Designing a nanobody against ThiS

The target is the bacterial thiamine biosynthesis protein ThiS.

Target sequence: MNLHINGENVEVPVTLVFVQDLLLHFGLEEKVVIVELNGNILEKADHQTTRLSDGDRIEIVHFVGGG

Starting nanobody, numbered sequentially along the chain: EVQLVESGGGVVQPGGSLRLSCAASGFTVSSYDMHWVRQAPGKGPEWVSSIKRNTGTTLYADSVKGRFTISRDNSKNTLYLQMNSLRPEDTALYYCARTERARSPLGIVIKYADYSSQGTLVTVSS

Predicted complex (target, then binder):
Amino acid sequence: MNLHINGENVEVPVTLVFVQDLLLHFGLEEKVVIVELNGNILEKADHQTTRLSDGDRIEIVHFVGGG
Amino acid sequence: EVQLVESGGGVVQPGGSLRLSCAASGFTVSSYDMHWVRQAPGKGPEWVSSIKRNTGTTLYADSVKGRFTISRDNSKNTLYLQMNSLRPEDTALYYCARTERARSPLGIVIKYADYSSQGTLVTVSS
């Protein structure tokens, strides 16, 4: 399955079904992230229920706590 | 040198309003995606709002939609968060962040905060 993540084409296993699975795949599951899927912001609760599709456009933004 | 300096925090009653400011130096705020993030006592950081570079498209967490407004003033190189109808659960350290693209250790490109402010405390209590 091919996704467009932050402007790059990324091939991921078809076993990744939900957005949360993608975050786990890249080790982002414990980080404060914002996911935008095809122009729509996903709330954290939606990561576990929103399905990935081939060709999806994804923006991932990671924040760390203040210094 | 890139710096972000926030101000405007304080103690307010429930239902009150505050306006946070984040003054930038060393870069132009409209050239970067800018964000507000908060951290409640004993909790991890929580994203609040963003304004996208170039387009100025604004984005909000569901918990603040309709109450908070992010904006920027390019002539003052300053990011703002107008907070209305404040609730006790809005109590947190609020900071602003700039993000840029970088390759993660796992090989994908992500956007992450390369600079953030130290934070200003907002306390909502009666």

All structures and changes in binding described here come from computation, not measurement.

The first variant, I108G, removes a binder side chain that rests against target V10 and F26. This is predicted to be harmful. No reliable bound structure emerges, probably because glycine leaves that hydrophobic patch uncovered. The starting design remains the current lead.

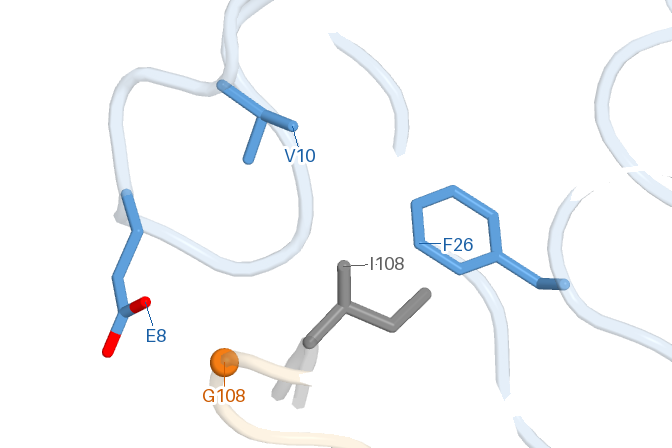
I108G beside target E8, V10 and F26, with the old side chain gray, the new one orange and target residues blue. Each close-up shows one of several predicted models, with close polar atoms joined by dashes; some don't hold up in repeat predictions, and the text doesn't count them.

K52L replaces a lysine that forms a salt bridge with target E36. The mutation is predicted to be harmful, and the binder's placement becomes uncertain. Leucine cannot pair with an acid, which likely explains the loss.

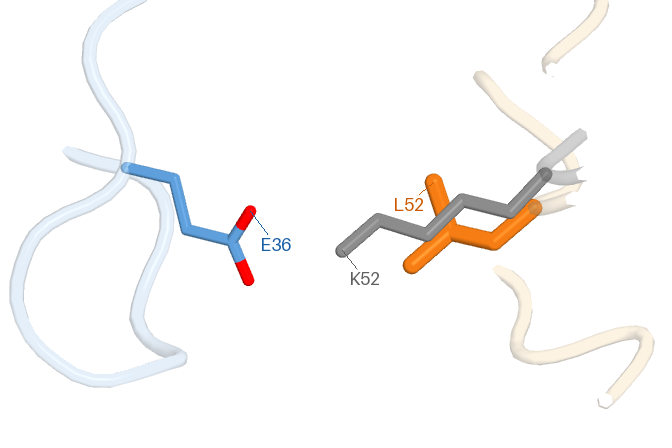
K52L beside target E36.

L59W enlarges a side chain lying against target I41. The prediction is neutral, so the current lead stays. Tryptophan still touches I41, while binder Y95 loses its contacts with target V64 and G66. The ring seems to fit without adding a net benefit.

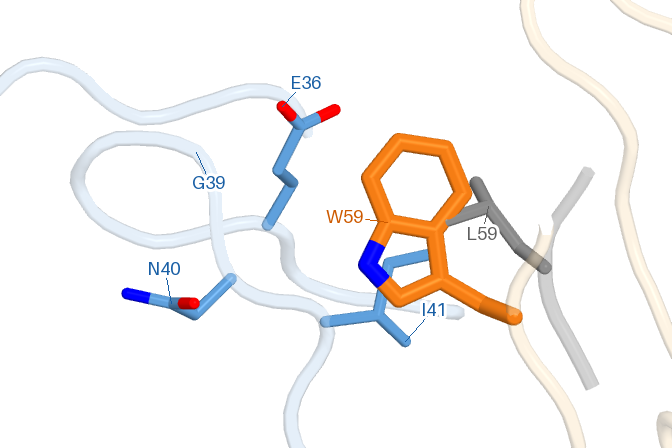
L59W with target E36, G39, N40 and I41.

I108W puts an aromatic ring where isoleucine meets target V10 and F26. It is predicted to be helpful and becomes the current lead. W108 reaches target I5, F26 and L28, suggesting fuller coverage of the hydrophobic patch. Elsewhere, binder K111 now touches target N6, and binder A113 adds contact with target F63 and a backbone hydrogen bond to V64, although binder Y95 and T99 lose contacts.

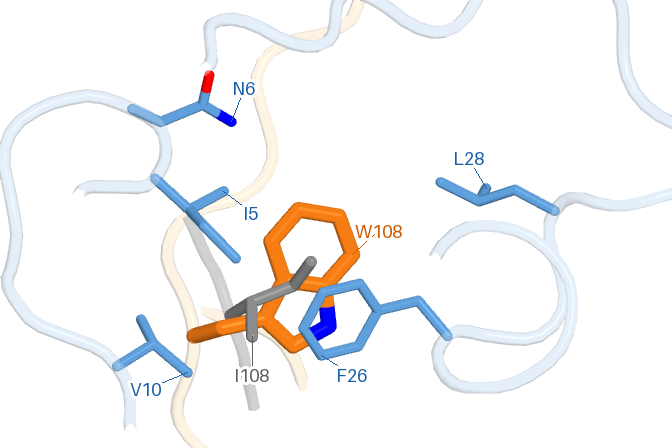
I108W among target I5, V10, F26 and L28.

L106G+W108G strips two side chains: L106, now without a steady partner, and W108, which touches target I5, F26 and L28. The pair is predicted to be very harmful, yielding no dependable complex. Lost hydrophobic contact and a floppier loop are both plausible causes.

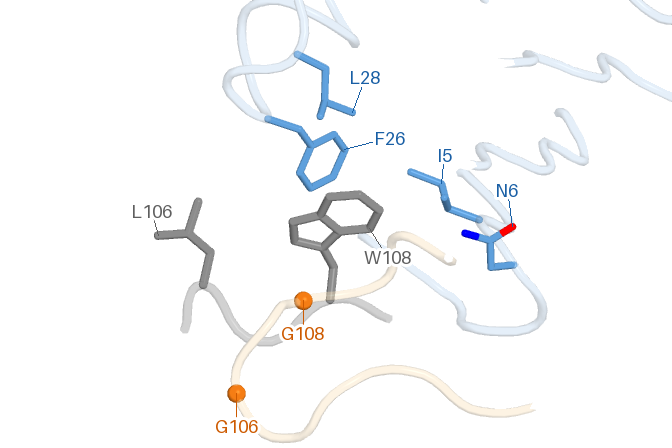
L106G+W108G near target I5, F26 and L28.

K111I+A113W alters a stretch that pairs with the target backbone, K111 with target H62 and A113 with target H62 and V64. The lysine also touches target N6 and V61 and forms a salt bridge with E59, while the alanine meets target F63. This variant is predicted to be very harmful. Its binding geometry is unresolved, but crowding at 113 or the lost charge at 111 could be responsible.

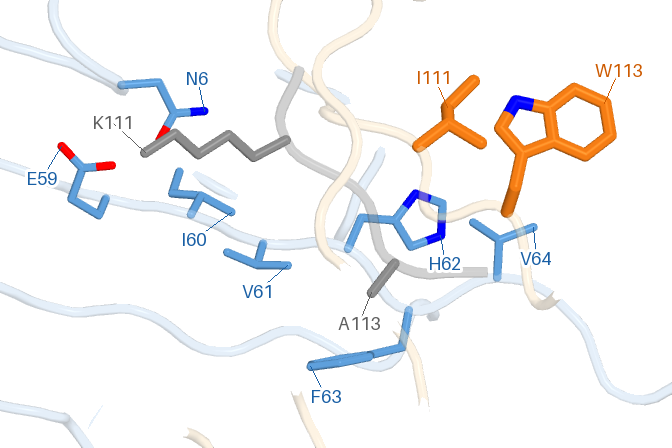
K111I+A113W laid onto the earlier design's pose, with target N6 and E59 through V64.

K111Y swaps the lysine that contacts target N6, E59, V61 and H62 for tyrosine. In this background it is predicted to be very harmful. The binder cannot be placed reliably, so perhaps nothing here compensates for the missing salt bridge.

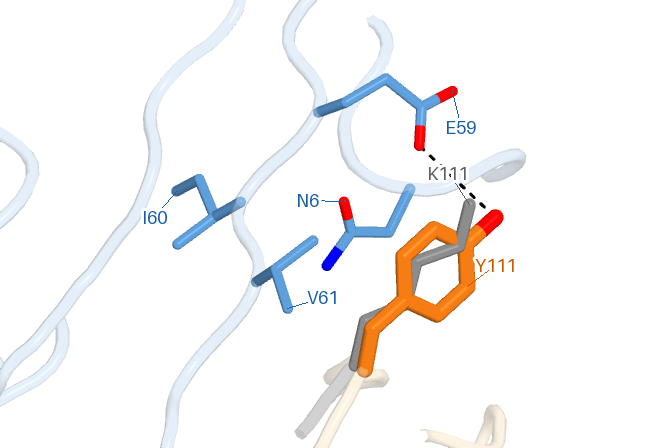
K111Y with target N6, E59, I60 and V61.

D114L replaces an aspartate that only grazes target V64 and G65. It is predicted to be harmless but no improvement, and is not kept. Leucine settles against V64, apparently too small a gain to matter.

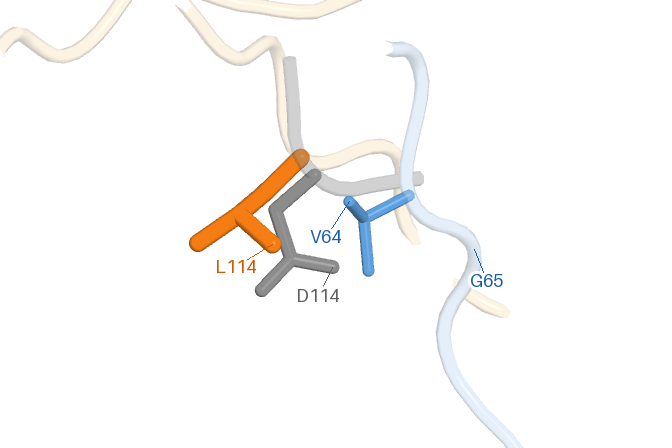
D114L beside target V64 and G65.

K111S+A113Q shortens the lysine paired with target E59 and lengthens the alanine against target F63. Together they are predicted to be very harmful. No trustworthy structure results, and either the lost lysine contacts or disturbed backbone pairing could contribute.

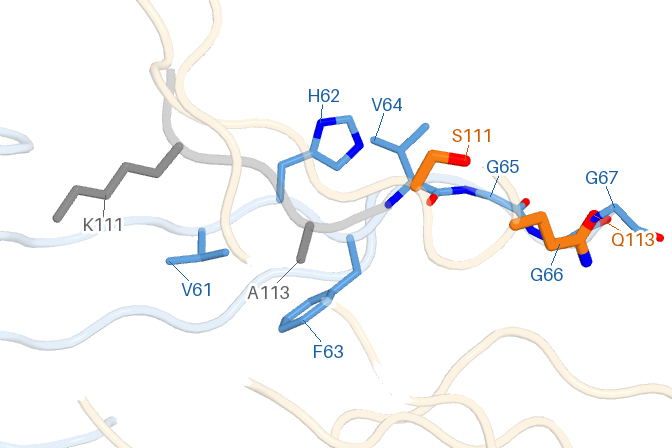
K111S+A113Q laid onto the earlier design's pose, with target V61 through G67.

L59W+R101S changes the leucine on target I41 and an arginine that just brushes target N6. Predicted to be helpful, this becomes the current lead, carrying I108W with it. W59 spans target E36 and I41, S101 has no steady partner, and binder W108 loses target I5. The broader ring contact may help, but L59W alone was neutral in the starting design, so neither mutation can take sole credit.

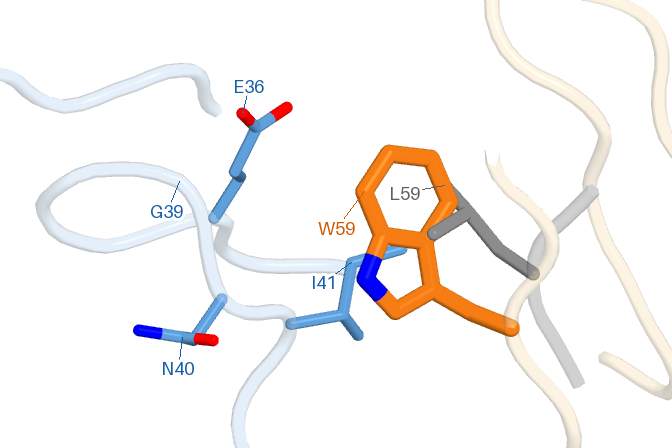
L59W with target E36, G39, N40 and I41.

R103Q+A113P replaces an arginine salt-bridged to target E8 and the alanine whose backbone bonds to target H62 and V64. The combination is predicted to be very harmful and gives no convincing complex. Proline lacks a backbone amide hydrogen to donate and glutamine lacks a charge, so both may do damage.

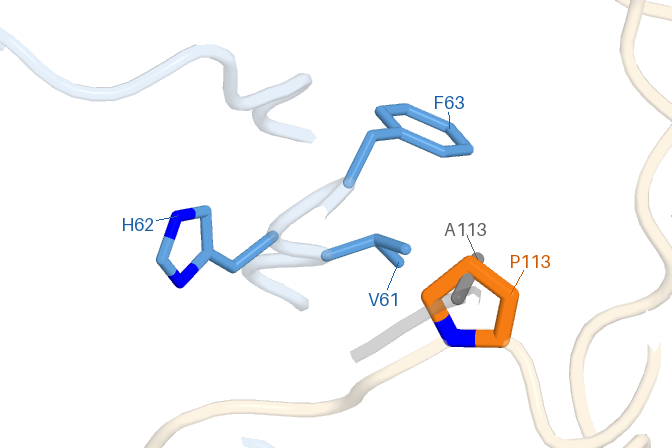
A113P beside target V61, H62 and F63.

A113R+D114F puts large side chains at neighbouring positions, which in the current lead touch target F63 and V64 respectively. It is predicted to be very harmful. The binder's position is uncertain, though added bulk could push the paired backbones apart.

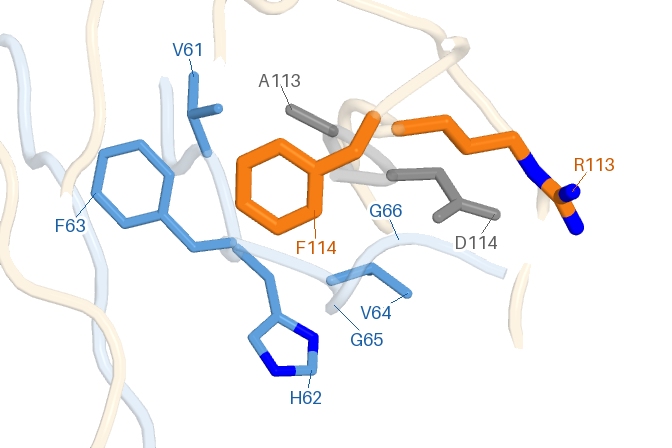
A113R+D114F along target V61 through G66.

K111Y is now made with W59 and S101 present, again replacing the lysine that contacts target N6, E59, V61 and H62. Here it is predicted to be helpful and joins the current lead. Tyrosine lies against target N6, E59 and V61, hydrogen bonds to the N6 backbone and preserves the backbone bond with H62. Binder K52 and R53 gain salt bridges to target E59, and binder W59 bonds to the target G39 backbone, while binder W108 and Y112 lose contact with target L28 and H62 respectively.

Other basic residues seem to take over the lysine's job. The contacts do not reveal why this happens only now, but the reversal shows how strongly a mutation's predicted effect can depend on its background.

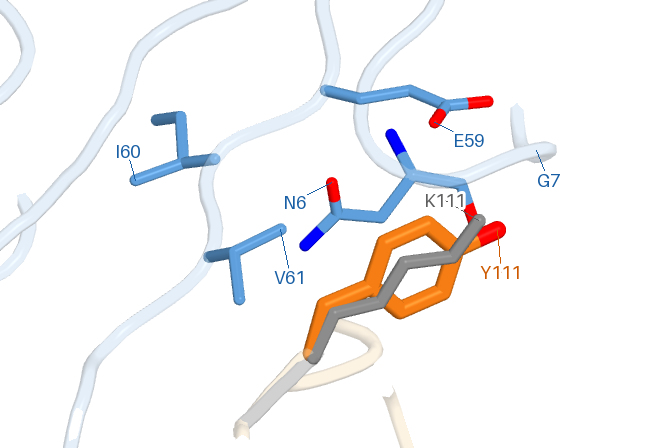
K111Y with target N6, G7, E59 and V61.

R103H changes the arginine that pairs with target E8. The substitution is predicted to be harmful. Histidine hardly reaches E8 and, being shorter and mostly uncharged, is probably a poor partner for it.

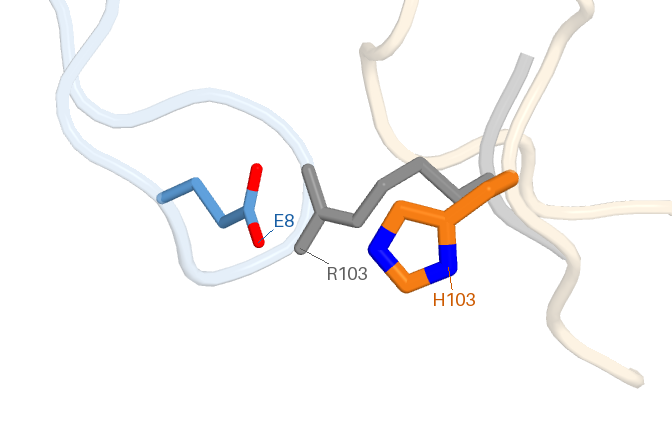
R103H beside target E8.

K52H+W108H replaces the lysine bridging target E36 and E59 and the tryptophan on target F26. This pair is predicted to be harmful. H108 still touches F26 and binder V109 gains a backbone hydrogen bond to target E8, but H52 has no steady partner and binder R53 loses target E59. The missing salt bridges are a likely cause, though the smaller ring may also matter.

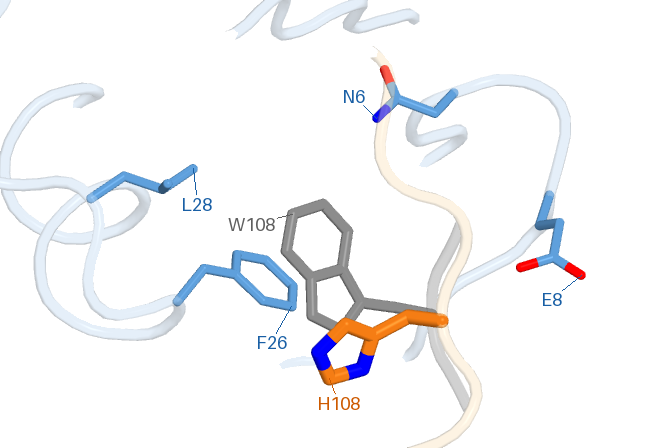
W108H near target N6, E8, F26 and L28.

W59V shrinks the residue that covers target E36 and I41 and bonds to the G39 backbone. It is predicted to be very harmful. Valine retains only I41, and binder R53 loses its salt bridge, even as binder W108 and Y112 regain contacts. In this background, tryptophan's reach and hydrogen bond appear important.

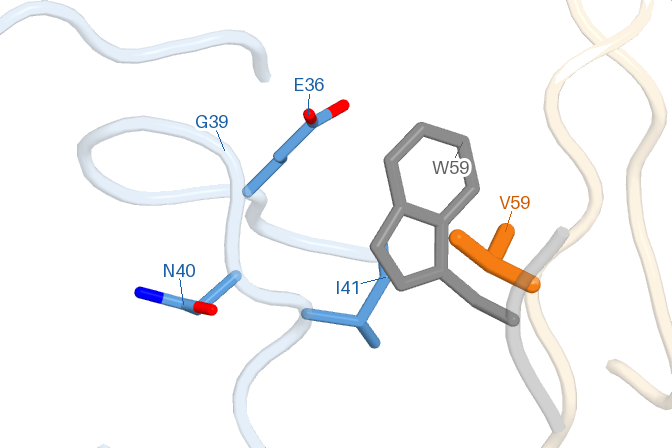
W59V with target E36, G39, N40 and I41.

G107L adds a side chain at a loop position with no lasting target contact. The change is predicted to be harmful. Leucine finds no partner either, so contacts do not explain the result; the loop may need glycine's flexibility.

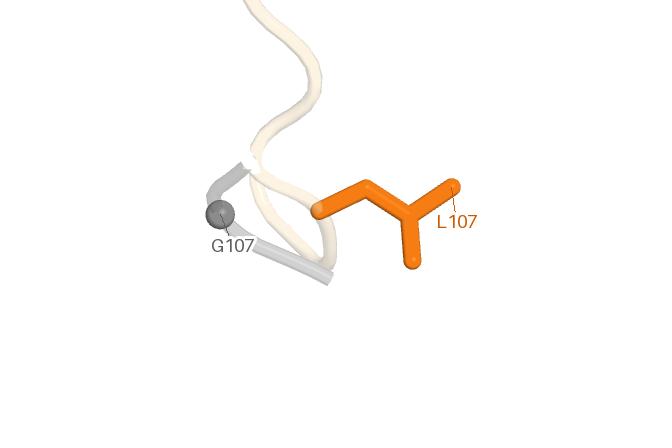
G107L, with no target residue close enough to draw.

A113Y enlarges the alanine that touches target F63 and pairs with the H62 and V64 backbone. It is predicted to be very harmful, leaving no credible bound arrangement. This single mutation supports the inference that position 113 has little spare room, consistent with every double mutation involving it.

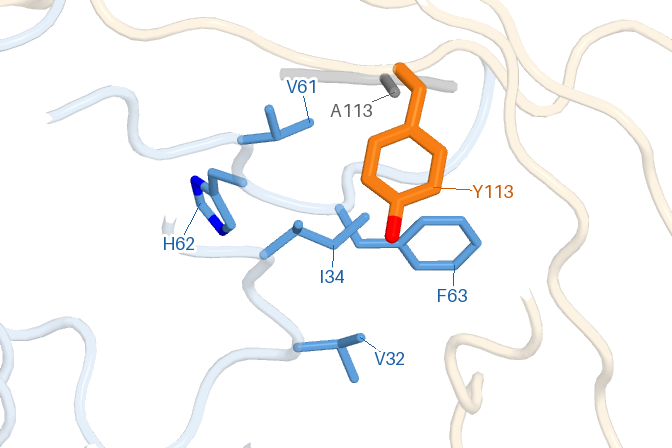
A113Y among target V32, I34, V61, H62 and F63.

R53Y exchanges an arginine salt-bridged to target E59 for tyrosine. This is predicted to be harmful. Y53 makes no steady contact, and although binder Y112 regains target H62, that apparently does not repay the lost charge pairing.

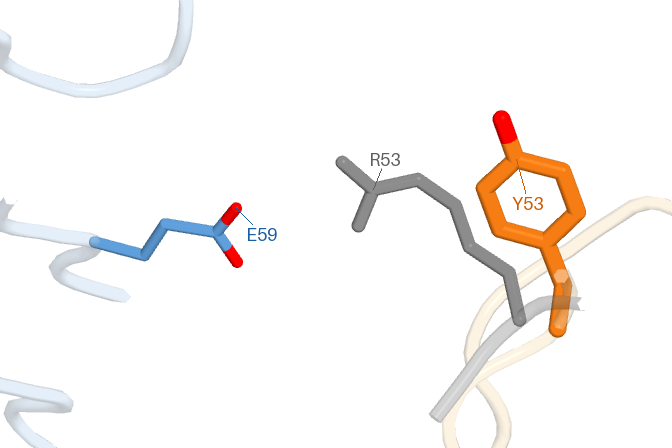
R53Y beside target E59.

The best design overall is L59W+R101S+I108W+K111Y. It is predicted to bind far better than the start, with moderate confidence in its modelled interface.

Final sequence: EVQLVESGGGVVQPGGSLRLSCAASGFTVSSYDMHWVRQAPGKGPEWVSSIKRNTGTTWYADSVKGRFTISRDNSKNTLYLQMNSLRPEDTALYYCARTESARSPLGWVIYYADYSSQGTLVTVSS

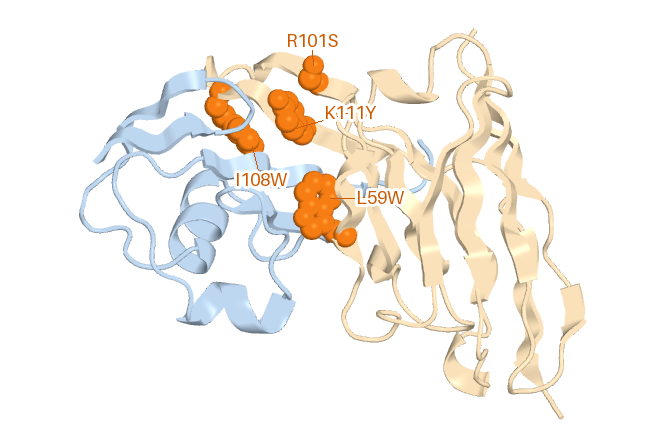
The final complex, with the target pale blue, the binder pale orange and side chains that differ from the start as orange spheres.

The predictions favor a binder whose residues 111, 113 and 115 pair with the target backbone at H62 and V64. Position 113 is best left as alanine, avoiding bulk and proline. Binder H35, V37, W47 and Y115 surround target F63, though none was varied. Tryptophan is favored at binder 108, against target F26, and in the final background at binder 59, across target E36 and I41. Small side chains at either site fare poorly.

The predictions also favor positive charges facing the target's acids: binder K52 for E36 and E59, binder R53 for E59, and binder R103 for E8. Tyrosine at binder 111 is favored only in the background containing W59 and S101, where other residues pair with target E59. Removing those charges, or replacing binder G107 with leucine, is expected to weaken binding.